The target is a type II toxin-antitoxin system PemK/MazF family toxin from Streptococcaceae.

Target sequence: MTERTEKQRLLNDWATKKGRIALDFFRLRSGMSWWEKEKGDIFWCDLGENIGQETSKKRPVVVLSSSKRNKRLSHITVAPITSTIKYKKIGDVTSGLKYPFHFLMKSNVYRFLDNDSVIKLEQLRTISKNRLDGYPIGKLSDEDLKIINKKISNFLDL

Starting binder sequence: GFRYMHNISKMAQENGFMMQVFQKDGKVYVVLAKDGKQYVFNADNARDLYKEVKAFIEEYERLQRQ

Predicted structure:
Amino acid sequence: MTERTEKQRLLNDWATKKGRIALDFFRLRSGMSWWEKEKGDIFWCDLGENIGQETSKKRPVVVLSSSKRNKRLSHITVAPITSTIKYKKIGDVTSGLKYPFHFLMKSNVYRFLDNDSVIKLEQLRTISKNRLDGYPIGKLSDEDLKIINKKISNFLDL
Amino acid sequence: GFRYMHNISKMAQENGFMMQVFQKDGKVYVVLAKDGKQYVFNADNARDLYKEVKAFIEEYERLQRQ
């Protein structure tokens, strides 16, 4: 199976699933004010099939839009989390993360993790709340959220 | 990953529990709530937390079936 053929299959599968999620919004919207989505909450999320290097598939995401604003909206801003961690190498020595816009979550700090993971802050995305699956599966500390806010600001030249 | 926490969340939903997750003093906590009762679990890591919650839900489901 070619890479293009596999991508086409994934896109077709997503088209059907996307349709169901999109139409479910009309059934769900009256209850969405009870869907508390706080900044720092981590959810399993269906990002779908996307283009190029955009993050796709079901992934954990962290809510980064303001908790206060999230209550008044049916959509939120998130960043995806991945276990694929890219490190900067100087010779044989690992010198931290390759990208300044990634945030390292250590599993010995965040005990809800299976393993160390990174948040890809360059892939901020607005999504409808009903892309989120279930209850929060983790939460970031206020201290780390301050660092993350600074990384986002730097990435956006603010 | 988040496989263990995802599996906990999935079991909670499938069995009609509300769920909350937090971390305190180096431990991860899950609170399950159903029918006005709360059940609190904690462990040093997600794998051990999953084992505790799974055992609880299996016993809860067994007792509900009579």

Nothing here is measured in a lab: the structures are predicted, and each effect is judged by how the model scores the interface.

The first trial, F17D, gives a much poorer predicted binder than the parent sequence, meaning the best design so far. The binder's Phe17, in a loop, only grazes the target's Tyr135, yet the aspartate variant cannot be placed reliably on the target. So slight a contact does not explain the loss; the ring may instead support the binder's own fold.

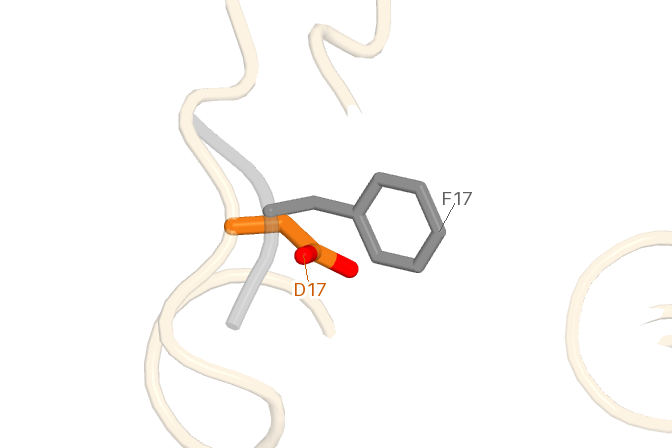
F17D overlaid on the parent's pose, with the old side chain gray and the new one orange; target residues, blue in these close-ups, are too distant to appear here. Throughout, dashed lines are the polar contacts of just the one model drawn; the text goes by what most predictions agree on, which may be fewer bonds.

A46W is predicted to impair binding severely. Ala46, in the binder's second helix, forms a backbone-to-backbone hydrogen bond with the target's Arg111 and rests against Phe112. With tryptophan, the model finds no convincing complex. The bulky indole probably has no room where the two backbones come this close.

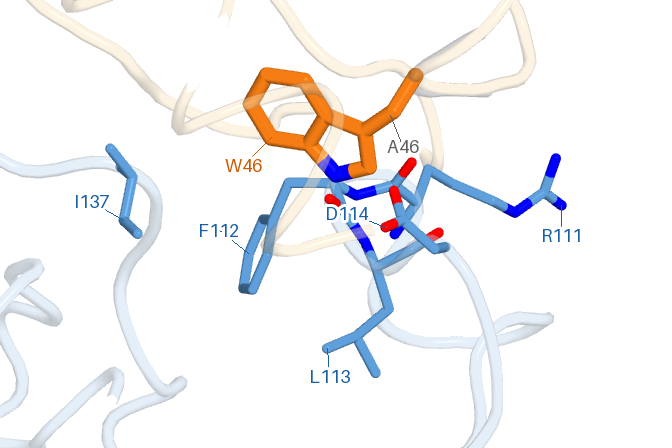
A46W overlaid on the parent's pose, with target residues Arg111, Phe112 and Leu113.

With F2N, predicted binding is far weaker. Phe2, in the binder's N-terminal loop, sits among the target's Ile42, Trp44, Pro60, Ile81, Phe112, Leu113 and Ile137, while its backbone hydrogen-bonds to Asp114. The asparagine variant has no dependable docking position, presumably because a small polar amide is a poor match for this hydrophobic pocket.

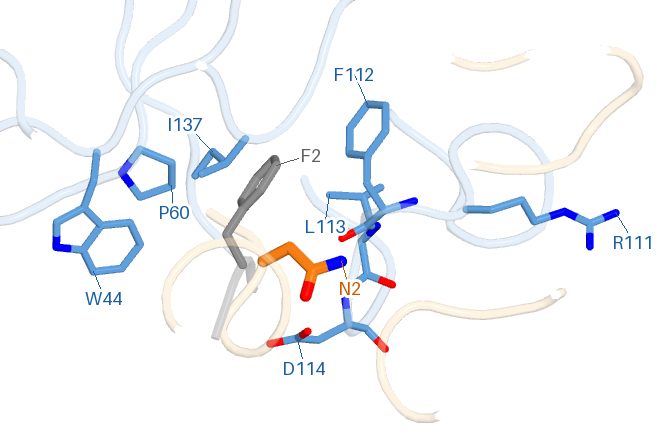
F2N overlaid on the parent's pose, among the target's Trp44, Pro60, Phe112 and Ile137.

F2A also scores far below the parent sequence, and its placement is again uncertain. Alanine is nonpolar, but its methyl group would leave most of the pocket around the binder's Phe2 empty, which suggests that size matters here too.

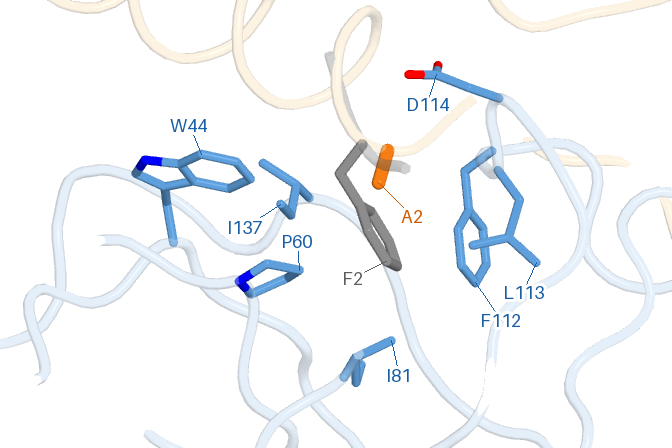
F2A overlaid on the parent's pose, among the target's Trp44, Ile81, Phe112 and Ile137.

R3D is greatly inferior by the score. Arg3, in the binder's first helix, hydrogen-bonds through its backbone to the target's Asp114, and the variant yields no trustworthy complex. Aspartate could in principle make the same bond, so repulsion between the neighboring carboxylates is a plausible cause.

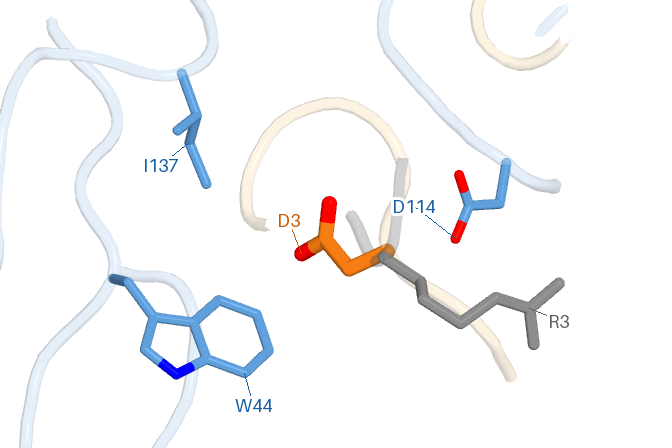
R3D overlaid on the parent's pose, near the target's Trp44, Asp114 and Ile137.

Q13N+N45D makes a poorer predicted binder. In the binder's first helix, Gln13 lies against the target's Gly134, whereas the shorter asparagine only brushes Tyr135. Binder loop position 45 skims the target's Arg111 both before and after. Elsewhere, the binder's Gly26 loses its backbone hydrogen bond to Arg111, and its Gln23 gains contact with Tyr110. Neither substitution can be singled out as the cause.

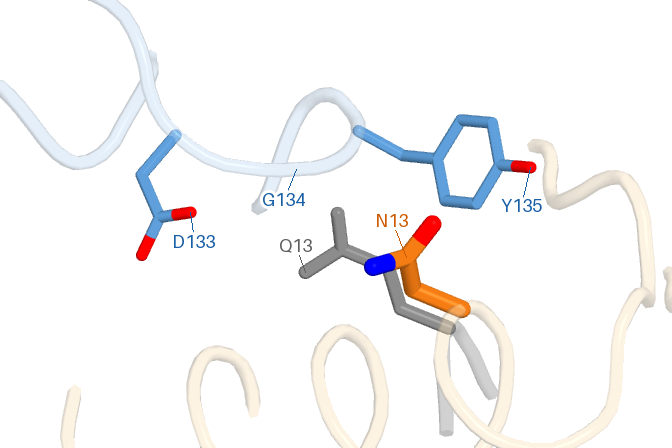
Q13N beside the target's Asp133, Gly134 and Tyr135.

F2P is predicted to impair binding. Proline at binder position 2 still touches the target's Trp44, Pro60, Leu113 and Ile137, but gives up Ile42, Ile81 and Phe112. It has no backbone NH, and the hydrogen bond to Asp114 goes, as do those from the binder's Gly1 to Asp114 and Asn115. Farther off, the binder's Ser9 gains a bond to the target's Tyr135 backbone, Met18 moves from Tyr135 to Trp34, and Gln20 meets Trp35. Proline's ring may partly fill the pocket, which would explain a milder loss than with alanine or asparagine.

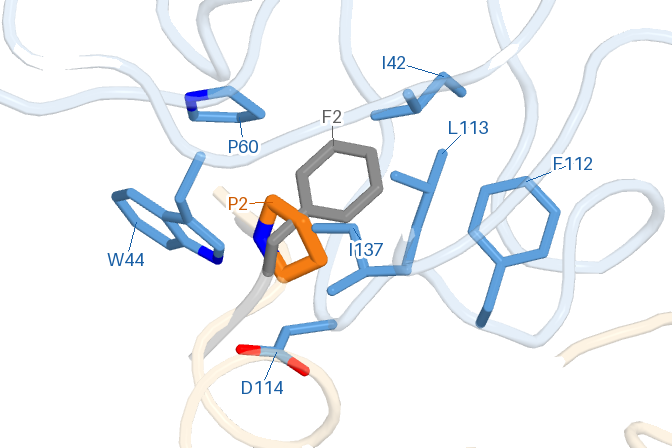
F2P with the target's Trp44, Pro60, Leu113, Asp114 and Ile137.

D44N scores about level with the parent sequence and is not kept. Either residue at this binder loop position hydrogen-bonds to the target's Arg111 through its backbone, so the negative charge appears dispensable. The binder's Gln23 also picks up contact with the target's Tyr110, to no evident benefit.

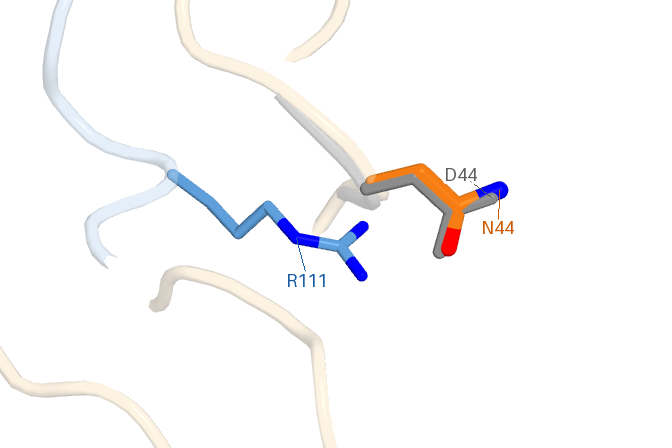
D44N next to the target's Arg111.

For F2S, predicted binding is much weaker, and the model cannot settle on a bound arrangement. Serine is both small and polar, so it probably replaces little of the hydrophobic contact that the binder's Phe2 makes in the target's pocket.

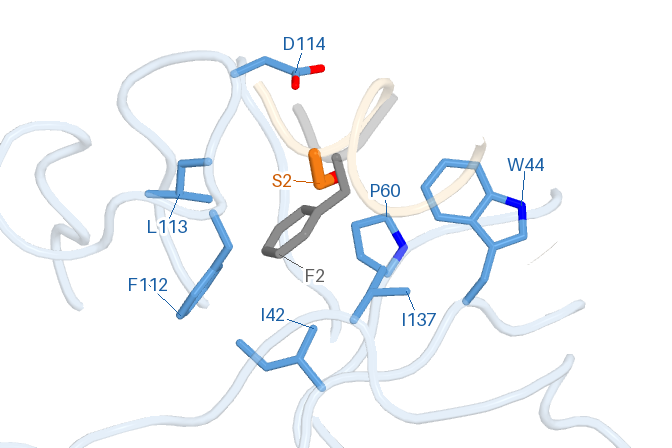
F2S overlaid on the parent's pose, among the target's Ile42, Trp44, Phe112 and Ile137.

G1R is inferior by the score. The binder's Gly1 uses its backbone to hydrogen-bond with the target's Ser83, Asp114 and Asn115. Arginine stays bonded to Asp114, but merely leans on Ser83, loses Asn115 and brings a positive charge close to the target's Arg59. The binder's Tyr4 also loses its backbone bond to Asp114. Repulsion and crowding likely outweigh the new contacts of the binder's Ser9 and Gln23 with the target's Tyr135 and Tyr110, respectively.

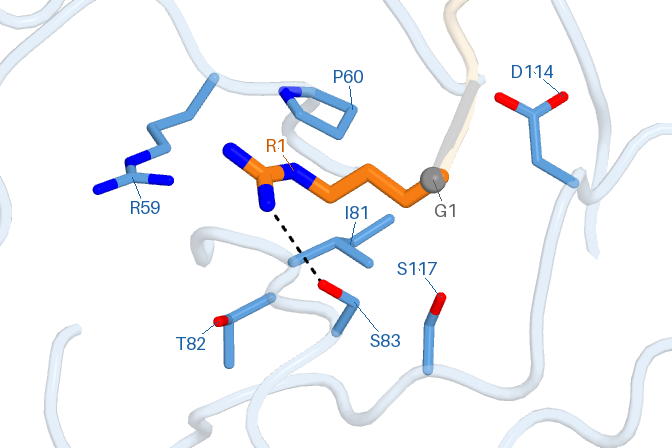
G1R with the target's Arg59, Ser83 and Asp114.

R3K+D44W leaves predicted binding essentially unchanged, so the parent sequence stays. The binder's new Lys3 keeps the backbone hydrogen bond to the target's Asp114, and its new tryptophan at position 44 keeps the one to Arg111. Main-chain contacts like these can evidently survive a change of side chain.

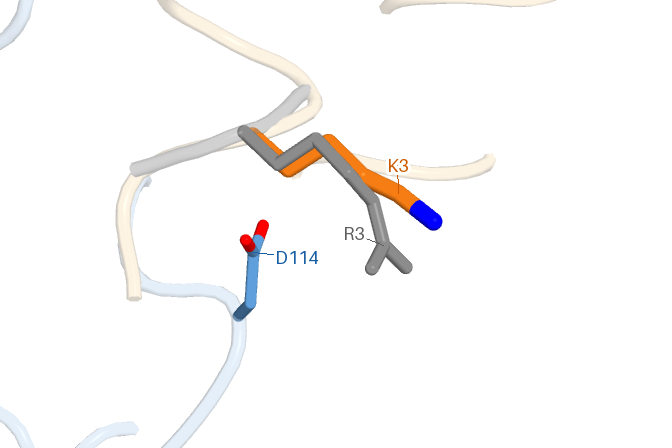
R3K beside the target's Asp114.

S9N is a better predicted binder and becomes the parent sequence. Ser9, in the binder's first helix, lies at the edge of contact with the target's Gly134, Tyr135 and Ile137. Asparagine settles against Gly134 and Ile137 and hydrogen-bonds to the Tyr135 backbone. Its longer reach and amide group seem well suited to this loop's exposed main chain. The binder's Gln23 also gains contact with the target's Tyr110 and Phe112.

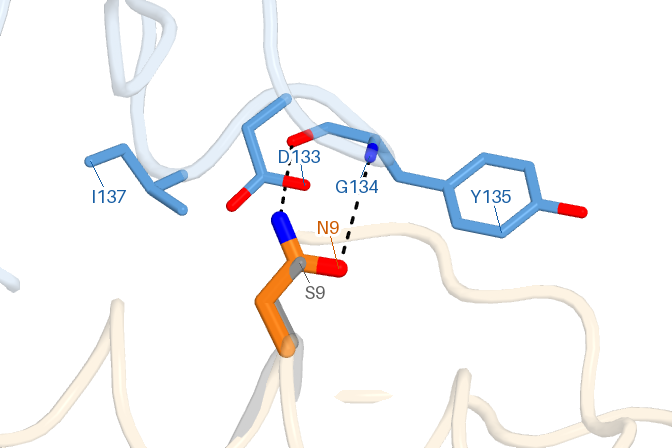
S9N with the target's Asp133, Gly134, Tyr135 and Ile137.

M18K is predicted to improve binding and is carried forward. At this position in the binder's first strand, methionine and lysine both lie against the target's Tyr135, so the contacts do not account for the gain. Lysine's hydrocarbon stem may cover the ring while its charged tip is more at ease in water.

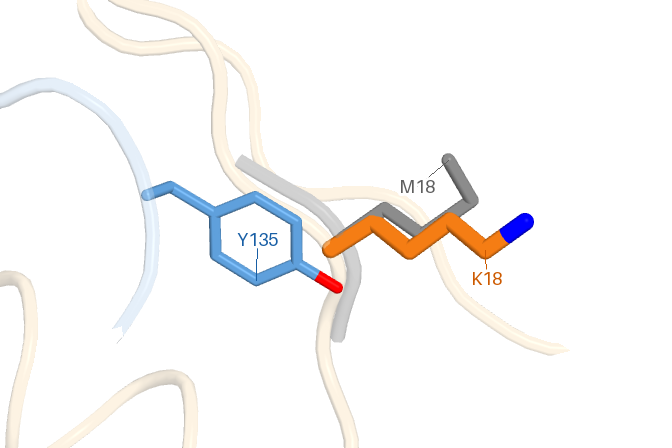
M18K against the target's Tyr135.

Q23N scores below the parent sequence. Gln23, also in the binder's first strand, hydrogen-bonds to the backbone of the target's Val109 and Arg111 and touches Tyr110, Arg111 and Phe112. Asparagine retains only the Val109 bond and the Phe112 contact, although the binder's Val21 now meets Phe112 as well. One methylene shorter, the side chain apparently cannot span the loop.

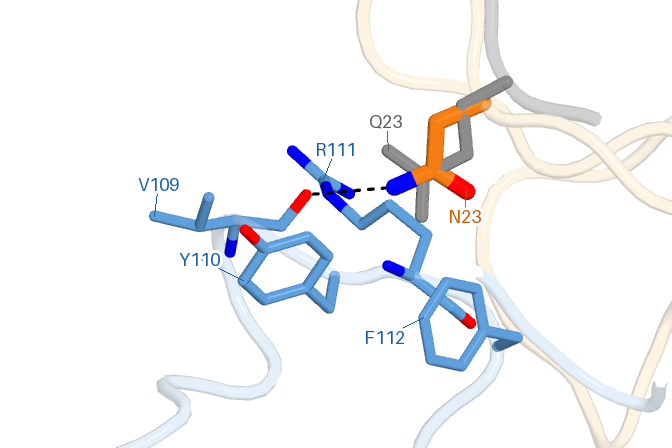
Q23N with the target's Val109, Tyr110, Arg111 and Phe112.

Predicted binding is weaker with M19L. Like the methionine it replaces in the binder's first strand, leucine rests on the target's Tyr135. The contact list offers no explanation, but a branched side chain may fit less well than a slender, flexible one.

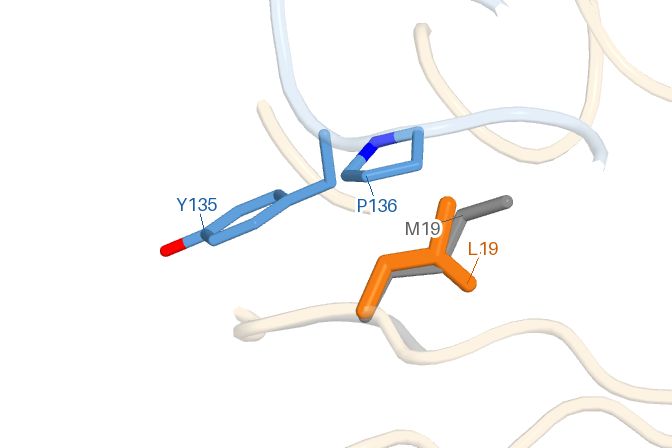
M19L beside the target's Tyr135 and Pro136.

R3N+N42S is superior by the score, and both substitutions enter the parent sequence. The binder's Asn3 preserves the backbone hydrogen bond to the target's Asp114, while position 42, in the binder's third strand, has no lasting target contact as either asparagine or serine. The contacts do not reveal the source of the gain, and neither substitution can take the credit alone. Position 3 does, however, appear to manage without a positive charge.

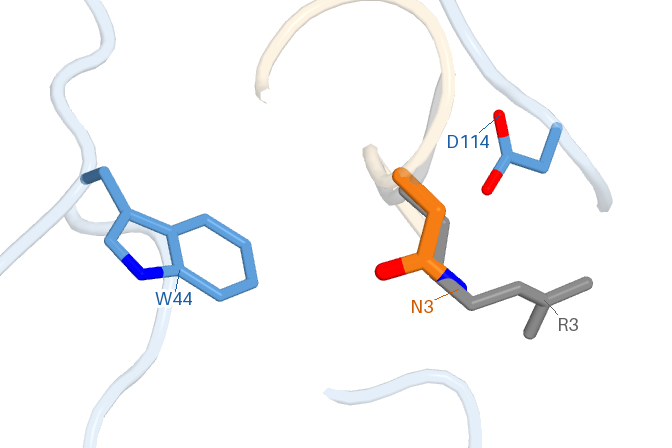
R3N near the target's Trp44 and Asp114.

M19Y+V28D gives a far poorer predicted binder, with no credible placement on the target. In the parent sequence, the binder's Met19 touches the target's Tyr135, and Val28, in the binder's second strand, sits against Arg111 and Phe112. Added bulk at the first site or a partly buried charge at the second could be responsible.

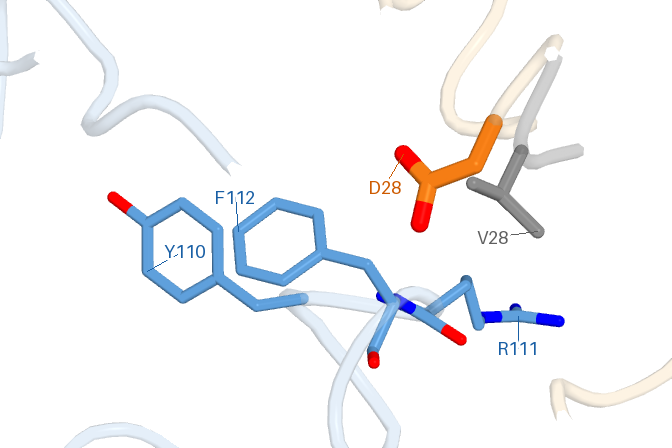
V28D overlaid on the parent's pose, with the target's Tyr110, Arg111 and Phe112.

M19Y alone is predicted to impair binding greatly. The tyrosine still touches the target's Tyr135, but the binder's Asn9 loses a hydrogen bond that it makes to the target's Asp133 backbone in the current parent sequence, and its Gln13 loses contact with Gly134. The larger ring may push the first helix away from this loop. M19Y is thus enough for a large loss, which leaves the separate effect of V28D unknown.

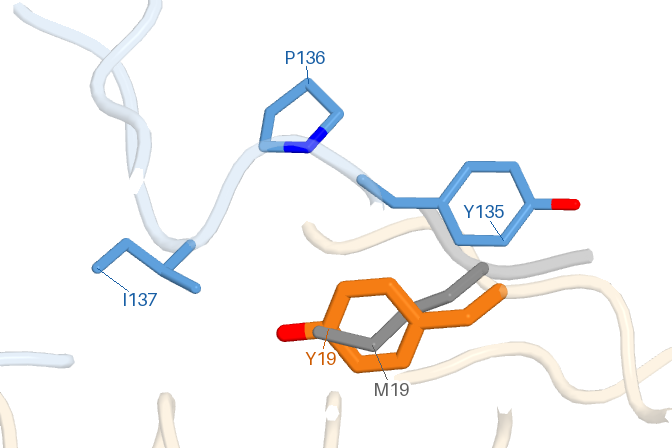
M19Y with the target's Tyr135, Pro136 and Ile137.

V28P scores far below the parent sequence. The binder's Val28 normally contacts the target's Arg111 and Phe112, but the proline variant has no well-defined bound position. Proline lacks a backbone NH and generally disrupts strands, so it may distort the sheet that faces this target loop.

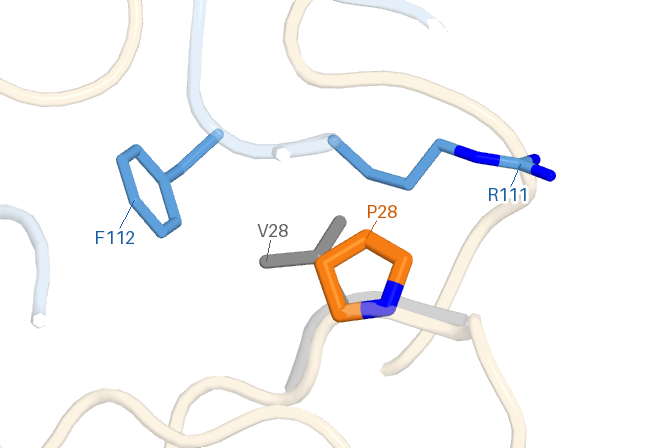
V28P overlaid on the parent's pose, beside the target's Arg111 and Phe112.

The best design overall carries R3N+S9N+M18K+N42S. It is a far better predicted binder than the starting design, and its interface is modelled with confidence.

Final binder sequence: GFNYMHNINKMAQENGFKMQVFQKDGKVYVVLAKDGKQYVFSADNARDLYKEVKAFIEEYERLQRQ

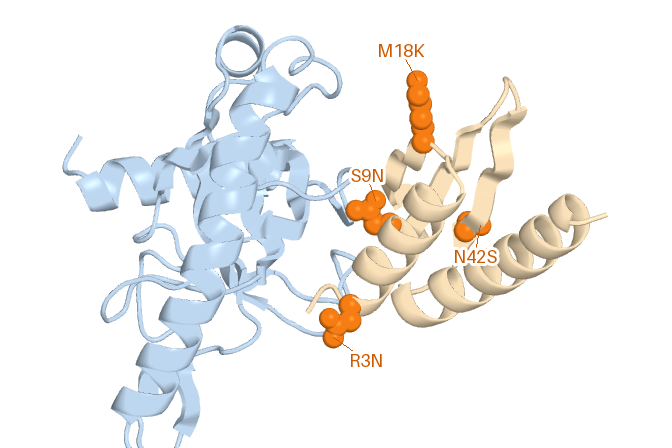
The whole final complex, with the target pale blue, the binder pale orange and the side chains that differ from the start as orange spheres.

Against this target, the predictions favor a large hydrophobic anchor at binder position 2, where phenylalanine beats every alternative tried in the pocket lined by the target's Trp44, Phe112 and their neighbors. Around it, the binder's first residues hydrogen-bond to the target's Asp114 through their backbones. Glycine is preferred to arginine at position 1, and position 3 accepts arginine, lysine or asparagine, but not aspartate.

Along the target's loop from Val109 to Phe112, the predictions favor the reach of glutamine at binder position 23, valine over proline at 28, and a small alanine over tryptophan at 46. Binder position 44, which binds through its backbone, appears tolerant.

Along the target's stretch from Asp133 to Ile137, they favor asparagine at binder position 9 to bond with the main chain, and long, flexible side chains against Tyr135: lysine at 18 and methionine at 19, where leucine and especially tyrosine are best avoided. The binder's Gln13, which ends up hydrogen-bonded to the target's Asp133, is worth keeping, though it is never varied alone. So is the binder's Phe17, where aspartate brings a large predicted loss despite the position's minimal contact with the target.